Tuning a minibinder against ribosomal protein eS24

The target is small ribosomal subunit protein eS24 from a Thermoprotei archaeon: MERPYQVDIKEDRVNKLLGRREVKLIIRHEFRGTPSRRDVKEILSKIFDIPPENIYIRRIETIYGSCISEVHAHLYFDKERGEALEPEYIKERDRRGEEK

The starting design is a 93-residue minibinder: GKGNMRLRLTLITEDGEIAEEREFDENGNLIVYRKYESDSKNFFLRIAIYDEDGKVVSASIEFVPKSELSLIDSVLDEMKEIFKEYIKKAKEQ

Here is the predicted structure of the unmutated complex.
């Protein structure tokens, strides 16, 4: 039996100047490996009802030896703002993850 | 708090449509129940806790094949216990 991802939202802030929602969250993933960036984007998409292409994962950090990962993400009101504002290495990393 | 926190279960088809929705108040009463006909084979199960401002504070997310929909009640029961903890914290400030 597969366990669901259990998510706690630690910070959820709207940055109107940058046109984005800034979230920090904890994902508990017992009996599963660390979620991929694609998995995290899908999880956030389902939680916040926002297209995955508007979501940029800034950081995923798994606590060593645990099933707990901390995620920092930006959720843009529209995709064009994310493409304009996010660093190139973030966009390149996300593109590679989406091809899997 | 004012007792406005909600626990909401949403069963979402692969196309993003709602197949079923259940919402509970802080006393555990089912206050919304909606179910729609669907021929989908697979679903995303979202069970989420919303604070008094309607913002999500916690959620359980799972991919569920139609054959495993019986697992919904078990996952929901776990989230109801977590919901009680959030209600308790809200009362304590």
């Amino acid at each position: 039996m597969e366990r669901p991802y259990q998510v706690d939202i630690k910070e959820d802030r709207v940055n109107k100047l940058l046109g984005r929602r800034e979230v920090k969250l904890i994902i508990r993933h017992e009996f599963r490996g660390t979620p991929s960036r694609r998995d995290v984007k899908e999880i956030l998409s389902k939680i916040f009802d926002i297209p995955p292409e508007n979501i940029y994962i800034r950081r995923i950090e798994t606590i060593y030896g645990s099933c707990i990962s901390e995620v920092h993400a930006h959720l843009y009101f529209d995709k064009e703002r994310g493409e304009a504002l996010e660093p190139e290495y973030i966009k390149e990393r996300d593109r590679r993850g989406e091809e899997k | 708090g004012k007792g406005n926190m909600r626990l909401r279960l949403t069963l979402i088809t692969e196309d993003g449509e709602i197949a079923e929705e259940r919402e509970f108040d802080e006393n555990g009463n089912l206050i919304v129940y909606r179910k729609y006909e669907s021929d989908s084979k697979n679903f995303f199960l979202r069970i989420a806790i919303y604070d008094e401002d309607g913002k999500v504070v916690s959620a359980s997310i799972e991919f569920v094949p139609k054959s495993e929909l019986s697992l919904i009640d078990s996952v929901l029961d776990e989230m109801k216990e977590i919901f009680k903890e959030y209600i308790k914290k809200a009362k304590e400030q």

The binder's fifth strand pairs with the target strand running from Y5 to I9. Beside it, a target helix presents E42, K46, I47 and F48 to the binder's sheet and an adjoining loop. However plausible they look, the structures and binding effects here are all computed, and none has been measured. Each round mutates the baseline, meaning the best design so far.

Binder V57 pairs backbones with target I9, while S58 hydrogen-bonds to target Q6, V7 and D8. Does V57Y+S58N favour or disfavour binding? It strongly disfavours predicted binding, and no reliable complex emerges. Either mutation could disturb the strand pairing.

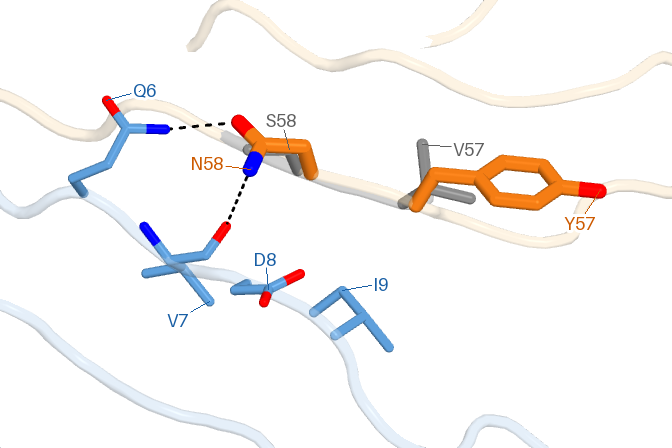
V57Y+S58N beside target Q6 to I9, with old side chains gray, new ones orange and target residues blue. The close-ups each come from a single predicted structure, whose polar contacts are dashed; the text goes by what most predictions agree on, which may be fewer bonds.

Binder A59 pairs with the target strand and touches target I47, while E78 salt-bridges target R3. Does A59R+E78L gain or lose affinity? Predicted affinity falls steeply, with no convincing placement. Arginine may not fit alanine's space, and leucine cannot keep the salt bridge.

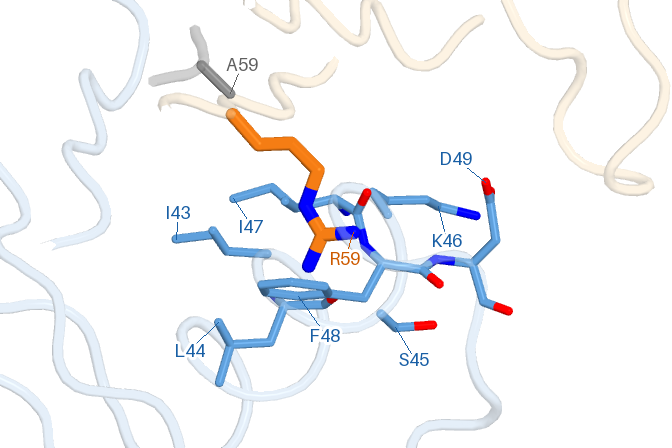
A59R overlaid on the earlier pose, near target I43 to D49.

Binder F44 rests on target E42 and K46, while I61 pairs with target Y5 and touches I47. Would F44W+I61Y impair recognition? Yes, modelled recognition suffers badly, and the pose becomes uncertain. Enlarging both residues may crowd the target helix.

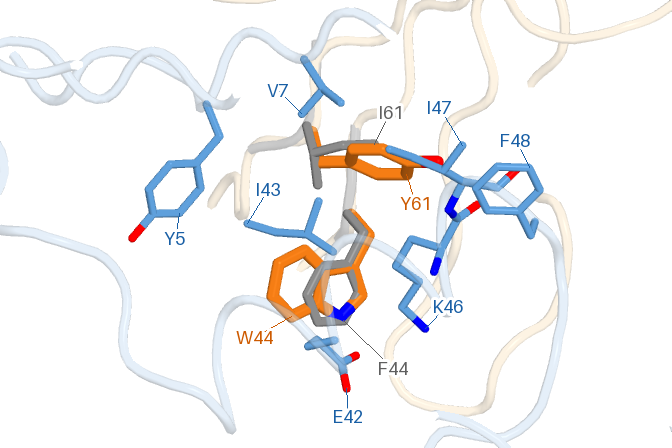
F44W+I61Y overlaid on the earlier pose, near target Y5, E42, K46 and I47.

Does F44Y+E68K, changing that same phenylalanine and a helix residue with no steady target contact, bind more tightly? Yes, it is predicted to, and it becomes the baseline. Y44 keeps the packing and adds a hydrogen bond to target E42, while binder I61 shifts from target I47 toward Y5 and K46. The new hydroxyl is a plausible cause, though K68 could contribute without direct contact.

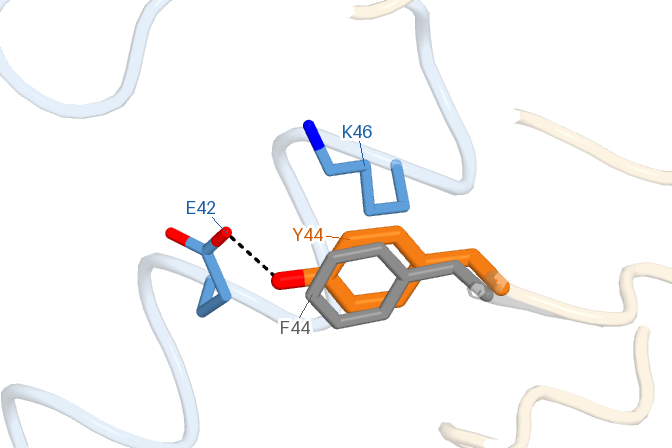
F44Y beside target E42 and K46.

With binder Y44 bonded to target E42 and V57 paired with target I9, does Y44D+V57F favour binding? It heavily disfavours computed binding, leaving no dependable pose. Aspartate removes the ring and brings negative charge near target E42, although F57 may share the blame.

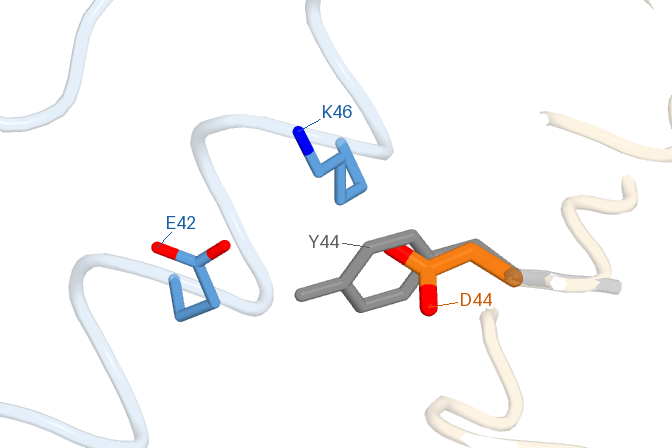
Y44D overlaid on the earlier pose, near target E42 and K46.

Binder E62 lies against target P4, and E78 now only grazes target R3. Does E62D+E78Y gain or lose affinity? Neither: predicted affinity is about the same, and the baseline stays. D62 keeps the packing and salt-bridges target R32, Y78 brushes target Q6, and binder L71 leaves target M1. These changes may cancel out.

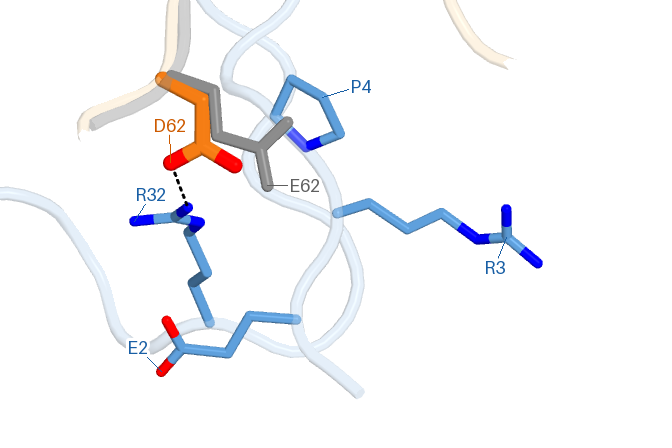
E62D beside target E2, R3, P4 and R32.

Binder V57 and I61 both pair with the target strand, and I61 also nestles against target Y5, I43 and K46. Would V57R+I61T impair recognition? Yes, severely, in a prediction that finds no firm placement. Threonine may fill the hydrophobic space poorly, but arginine's effect cannot be separated out.

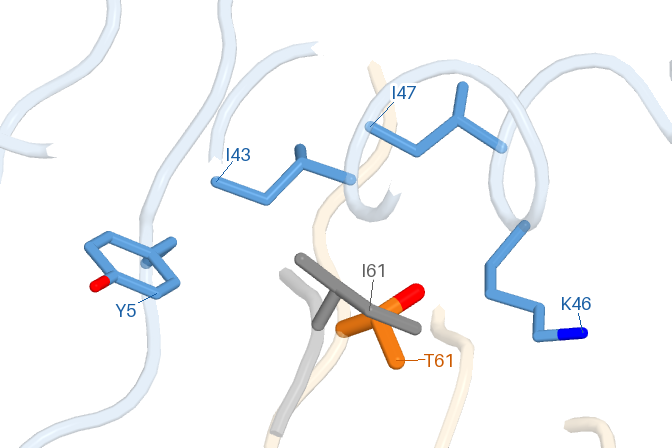
I61T overlaid on the earlier pose, near target Y5, I43, K46 and I47.

Binder V64 has no lasting target contact, and L71 leans on target M1. Does V64L+L71K bind more tightly? Yes, modelled binding tightens, and both mutations carry forward. L64 still has no steady partner, K71 just reaches target E2, and binder Y44 loses its hydrogen bond to target E42. These contacts do not explain the gain.

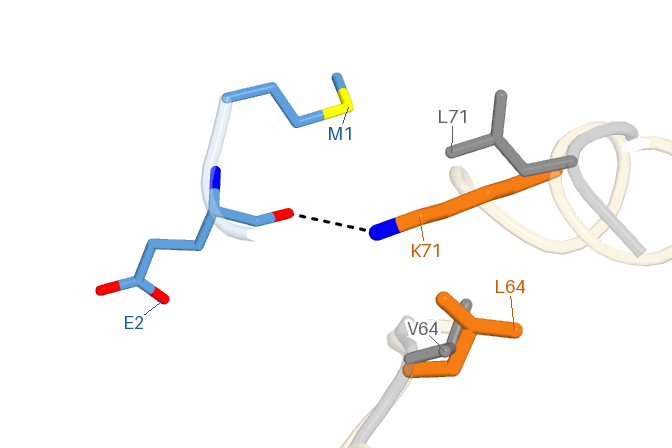
V64L+L71K with target M1 and E2.

Binder E62 sits against target P4, while M79 skims target Q6. Does E62Q+M79R favour or disfavour binding? It is predicted to disfavour binding greatly, with no trustworthy complex. Replacing methionine with a charged residue might upset the packing of the binder's helix, and the lost glutamate charge might also matter.

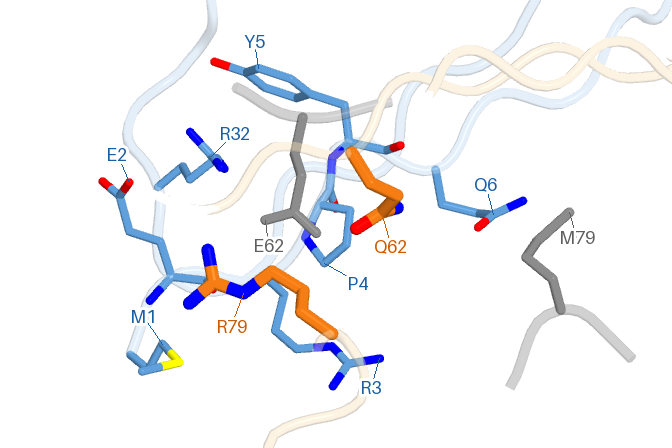
E62Q+M79R overlaid on the earlier pose, near target P4, Q6 and R32.

Binder S60 lightly touches target P4, Y5 and Q6, as K71 does target E2. Does S60P+K71R gain or lose affinity? It loses much of its expected affinity, and its position is unresolved. Proline is the likelier culprit, since it lacks a backbone NH and tends to distort strands.

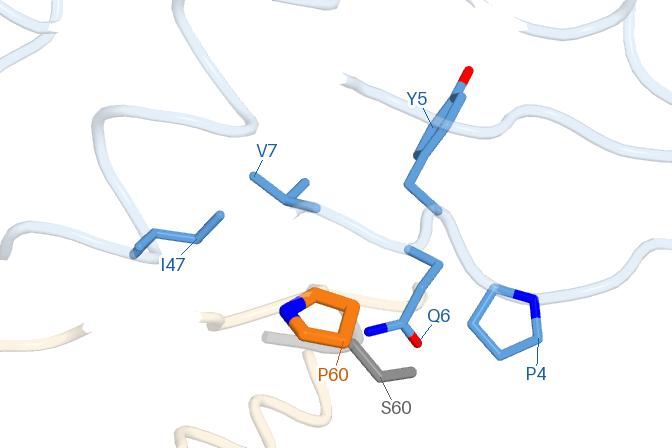
S60P overlaid on the earlier pose, near target P4 to V7 and I47.

Binder R46 hydrogen-bonds to the backbone of target K46 and salt-bridges target D49, while V57 pairs with target I9. Would R46K+V57E impair recognition? Yes, predicted recognition weakens. Both new residues keep those interactions, but packing shifts nearby, with binder I61 trading target Y5 and I43 for I47. Glutamate's lower preference for strands may contribute.

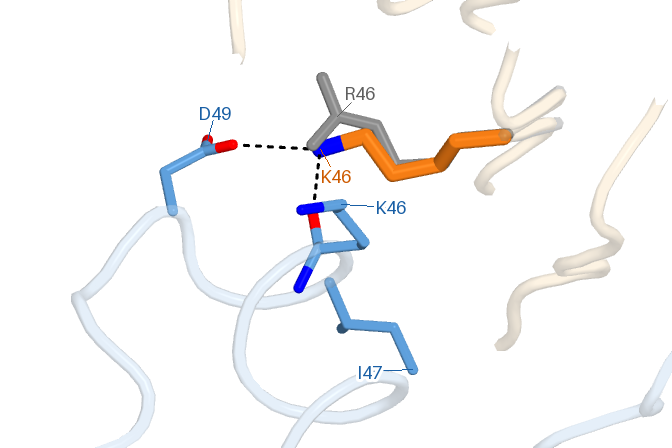
Binder R46K beside target K46, I47 and D49.

Binder T10 has no steady target contact, and Y86 hydrogen-bonds to target D8. Does T10R+Y86K bind more tightly? No, computed binding is far weaker, even though K86 salt-bridges target D8. R10 finds no partner, so the contacts offer little explanation. Either mutation might disturb the binder's own fold.

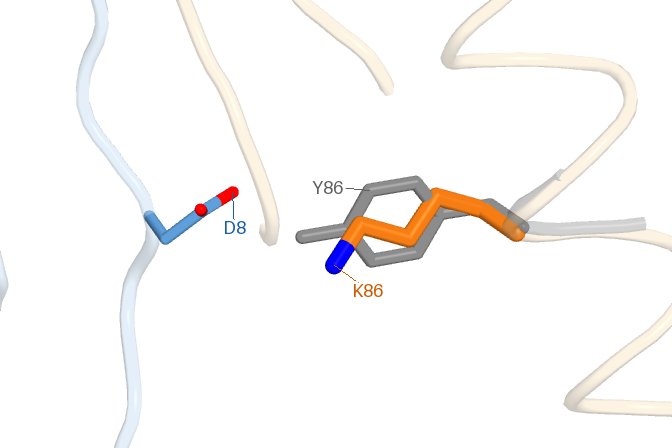
Y86K beside target D8.

Binder Y44 rests on target K46, while K55 touches target D12 and hydrogen-bonds to its backbone. Does Y44W+K55R favour or disfavour binding? It favours predicted binding and becomes the baseline. W44 covers target E42 and K46, R55 keeps only the hydrogen bond, and binder I61 regains target I47. The broader ring may help, which suggests that the trouble with F44W+I61Y lies in Y61 or the combination.

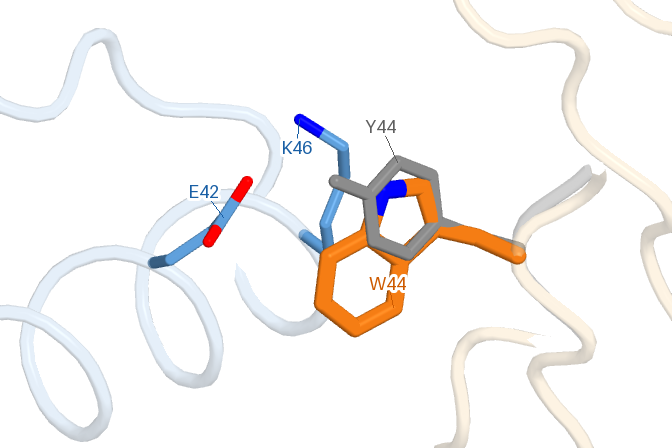
Y44W beside target E42 and K46.

Binder K71 grazes target E2 and P4, and M79 grazes target Q6. Does K71V+M79R gain or lose affinity? Modelled affinity drops sharply, without a settled pose. Both variants containing M79R fare this way, casting suspicion on it, though neither tests it alone.

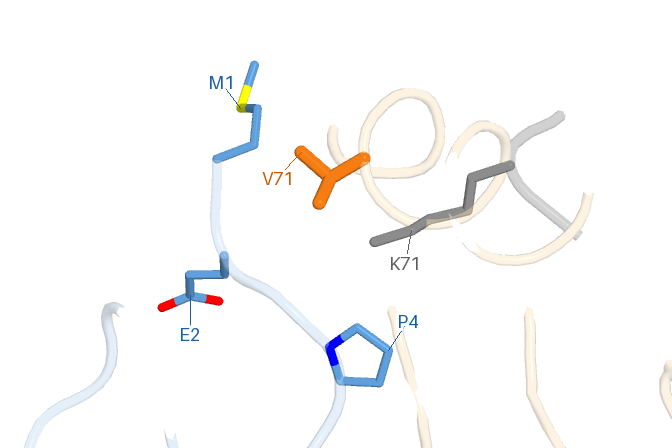
K71V overlaid on the earlier pose, near target M1, E2 and P4.

Binder loop residue V56 tucks against target I47 and F48, next to V57's pairing with target I9. Would V56Y+V57K impair recognition? Yes, the predicted damage is large. Those contacts survive and binder R46 gains a hydrogen bond to target I47's backbone, but R55 loses its bond to target D12. The larger side chains may displace the loop.

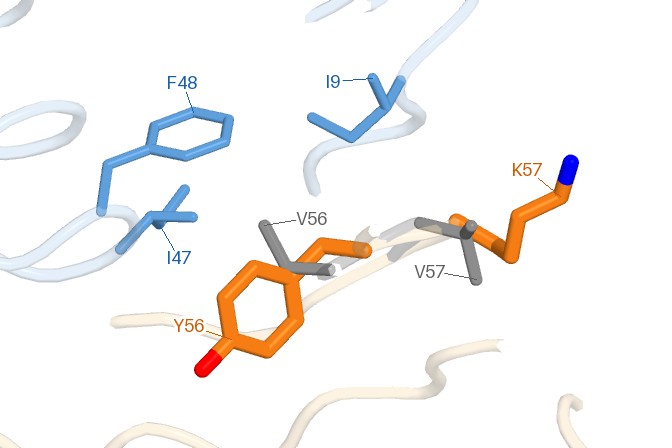
V56Y+V57K beside target I9, I47 and F48.

Binder D39 sits in a loop without steady target contact, and R55 bonds to target D12's backbone. Does D39K+R55K bind more tightly? No, it is expected to bind about as tightly, so the baseline stands. K39 finds no partner, while K55 keeps the bond and also lies against target D12. Either basic residue seems to serve at 55.

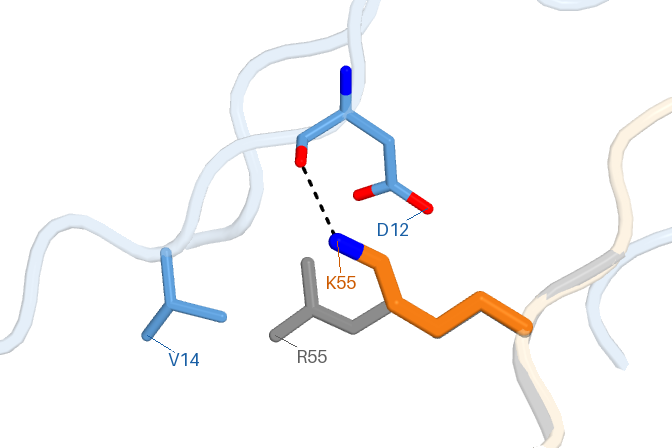
R55K beside target D12 and V14.

Binder A59 and I61 both pair with the target strand and touch target I47, with I61 also meeting Y5, I43 and K46 there. Does A59V+I61R favour binding? It strongly disfavours predicted binding, and no credible arrangement appears. Valine may crowd this hydrophobic seam, and arginine would probably bury a charge in it.

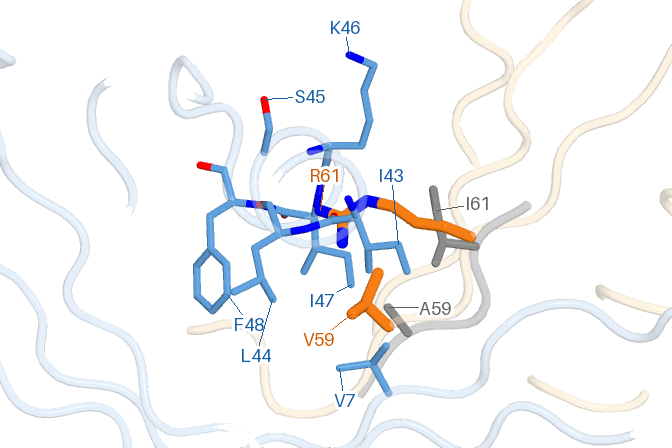
A59V+I61R overlaid on the earlier pose, near target V7 and I43 to F48.

Binder W44 covers target E42 and K46, and V56 meets target I47 and F48. Does W44F+V56I gain or lose affinity? It loses computed affinity. F44 keeps both partners, but I56 misses target F48 and binder I61 leaves target Y5 and I43. Poorer packing may outweigh a new salt bridge from R55 to target D12.

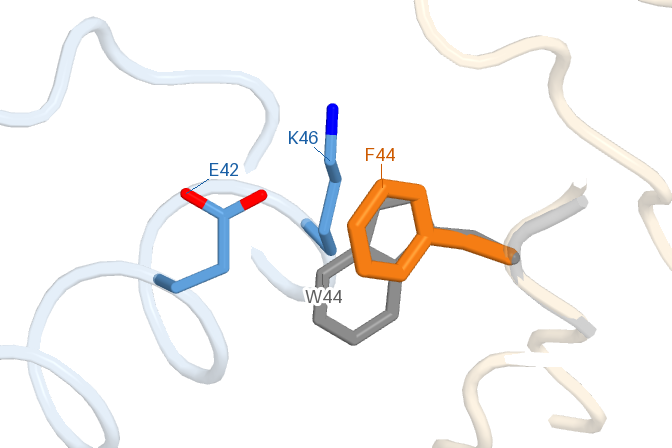
W44F beside target E42 and K46.

The best design carries F44W+K55R+V64L+E68K+L71K and is predicted to bind far better than the start, with a confidently modelled interface: GKGNMRLRLTLITEDGEIAEEREFDENGNLIVYRKYESDSKNFWLRIAIYDEDGRVVSASIEFLPKSKLSKIDSVLDEMKEIFKEYIKKAKEQ

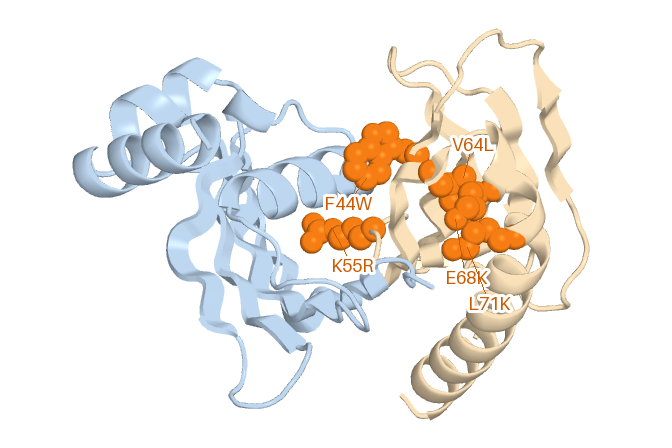
The final complex, with the target pale blue, the binder pale orange and side chains that differ from the start as orange spheres.

The predictions favour a binder that extends the target's sheet, pairing binder V57, A59 and I61 with target I9, V7 and Y5. The preferred side chains are valine at 57, small alanine at 59 and hydrophobic isoleucine at 61, with the hydroxyls of binder S58 and Y86 serving target D8. Against the target helix, they favour an aromatic at binder 44, tryptophan in the best design, and compact valine at 56. At the edges, binder R46 meets target D49, lysine or arginine at 55 holds target D12's backbone, and an acidic residue at 62 lies on target P4.

Because mutations come in pairs, individual verdicts remain inferences, and the contacts do not show what binder L64, K68 and K71 contribute. Still, the predictions argue against proline in the pairing strand, aromatic or charged residues at 57, extra bulk at 56 or 59, polar replacements at 61, aspartate at 44 and arginine at 79.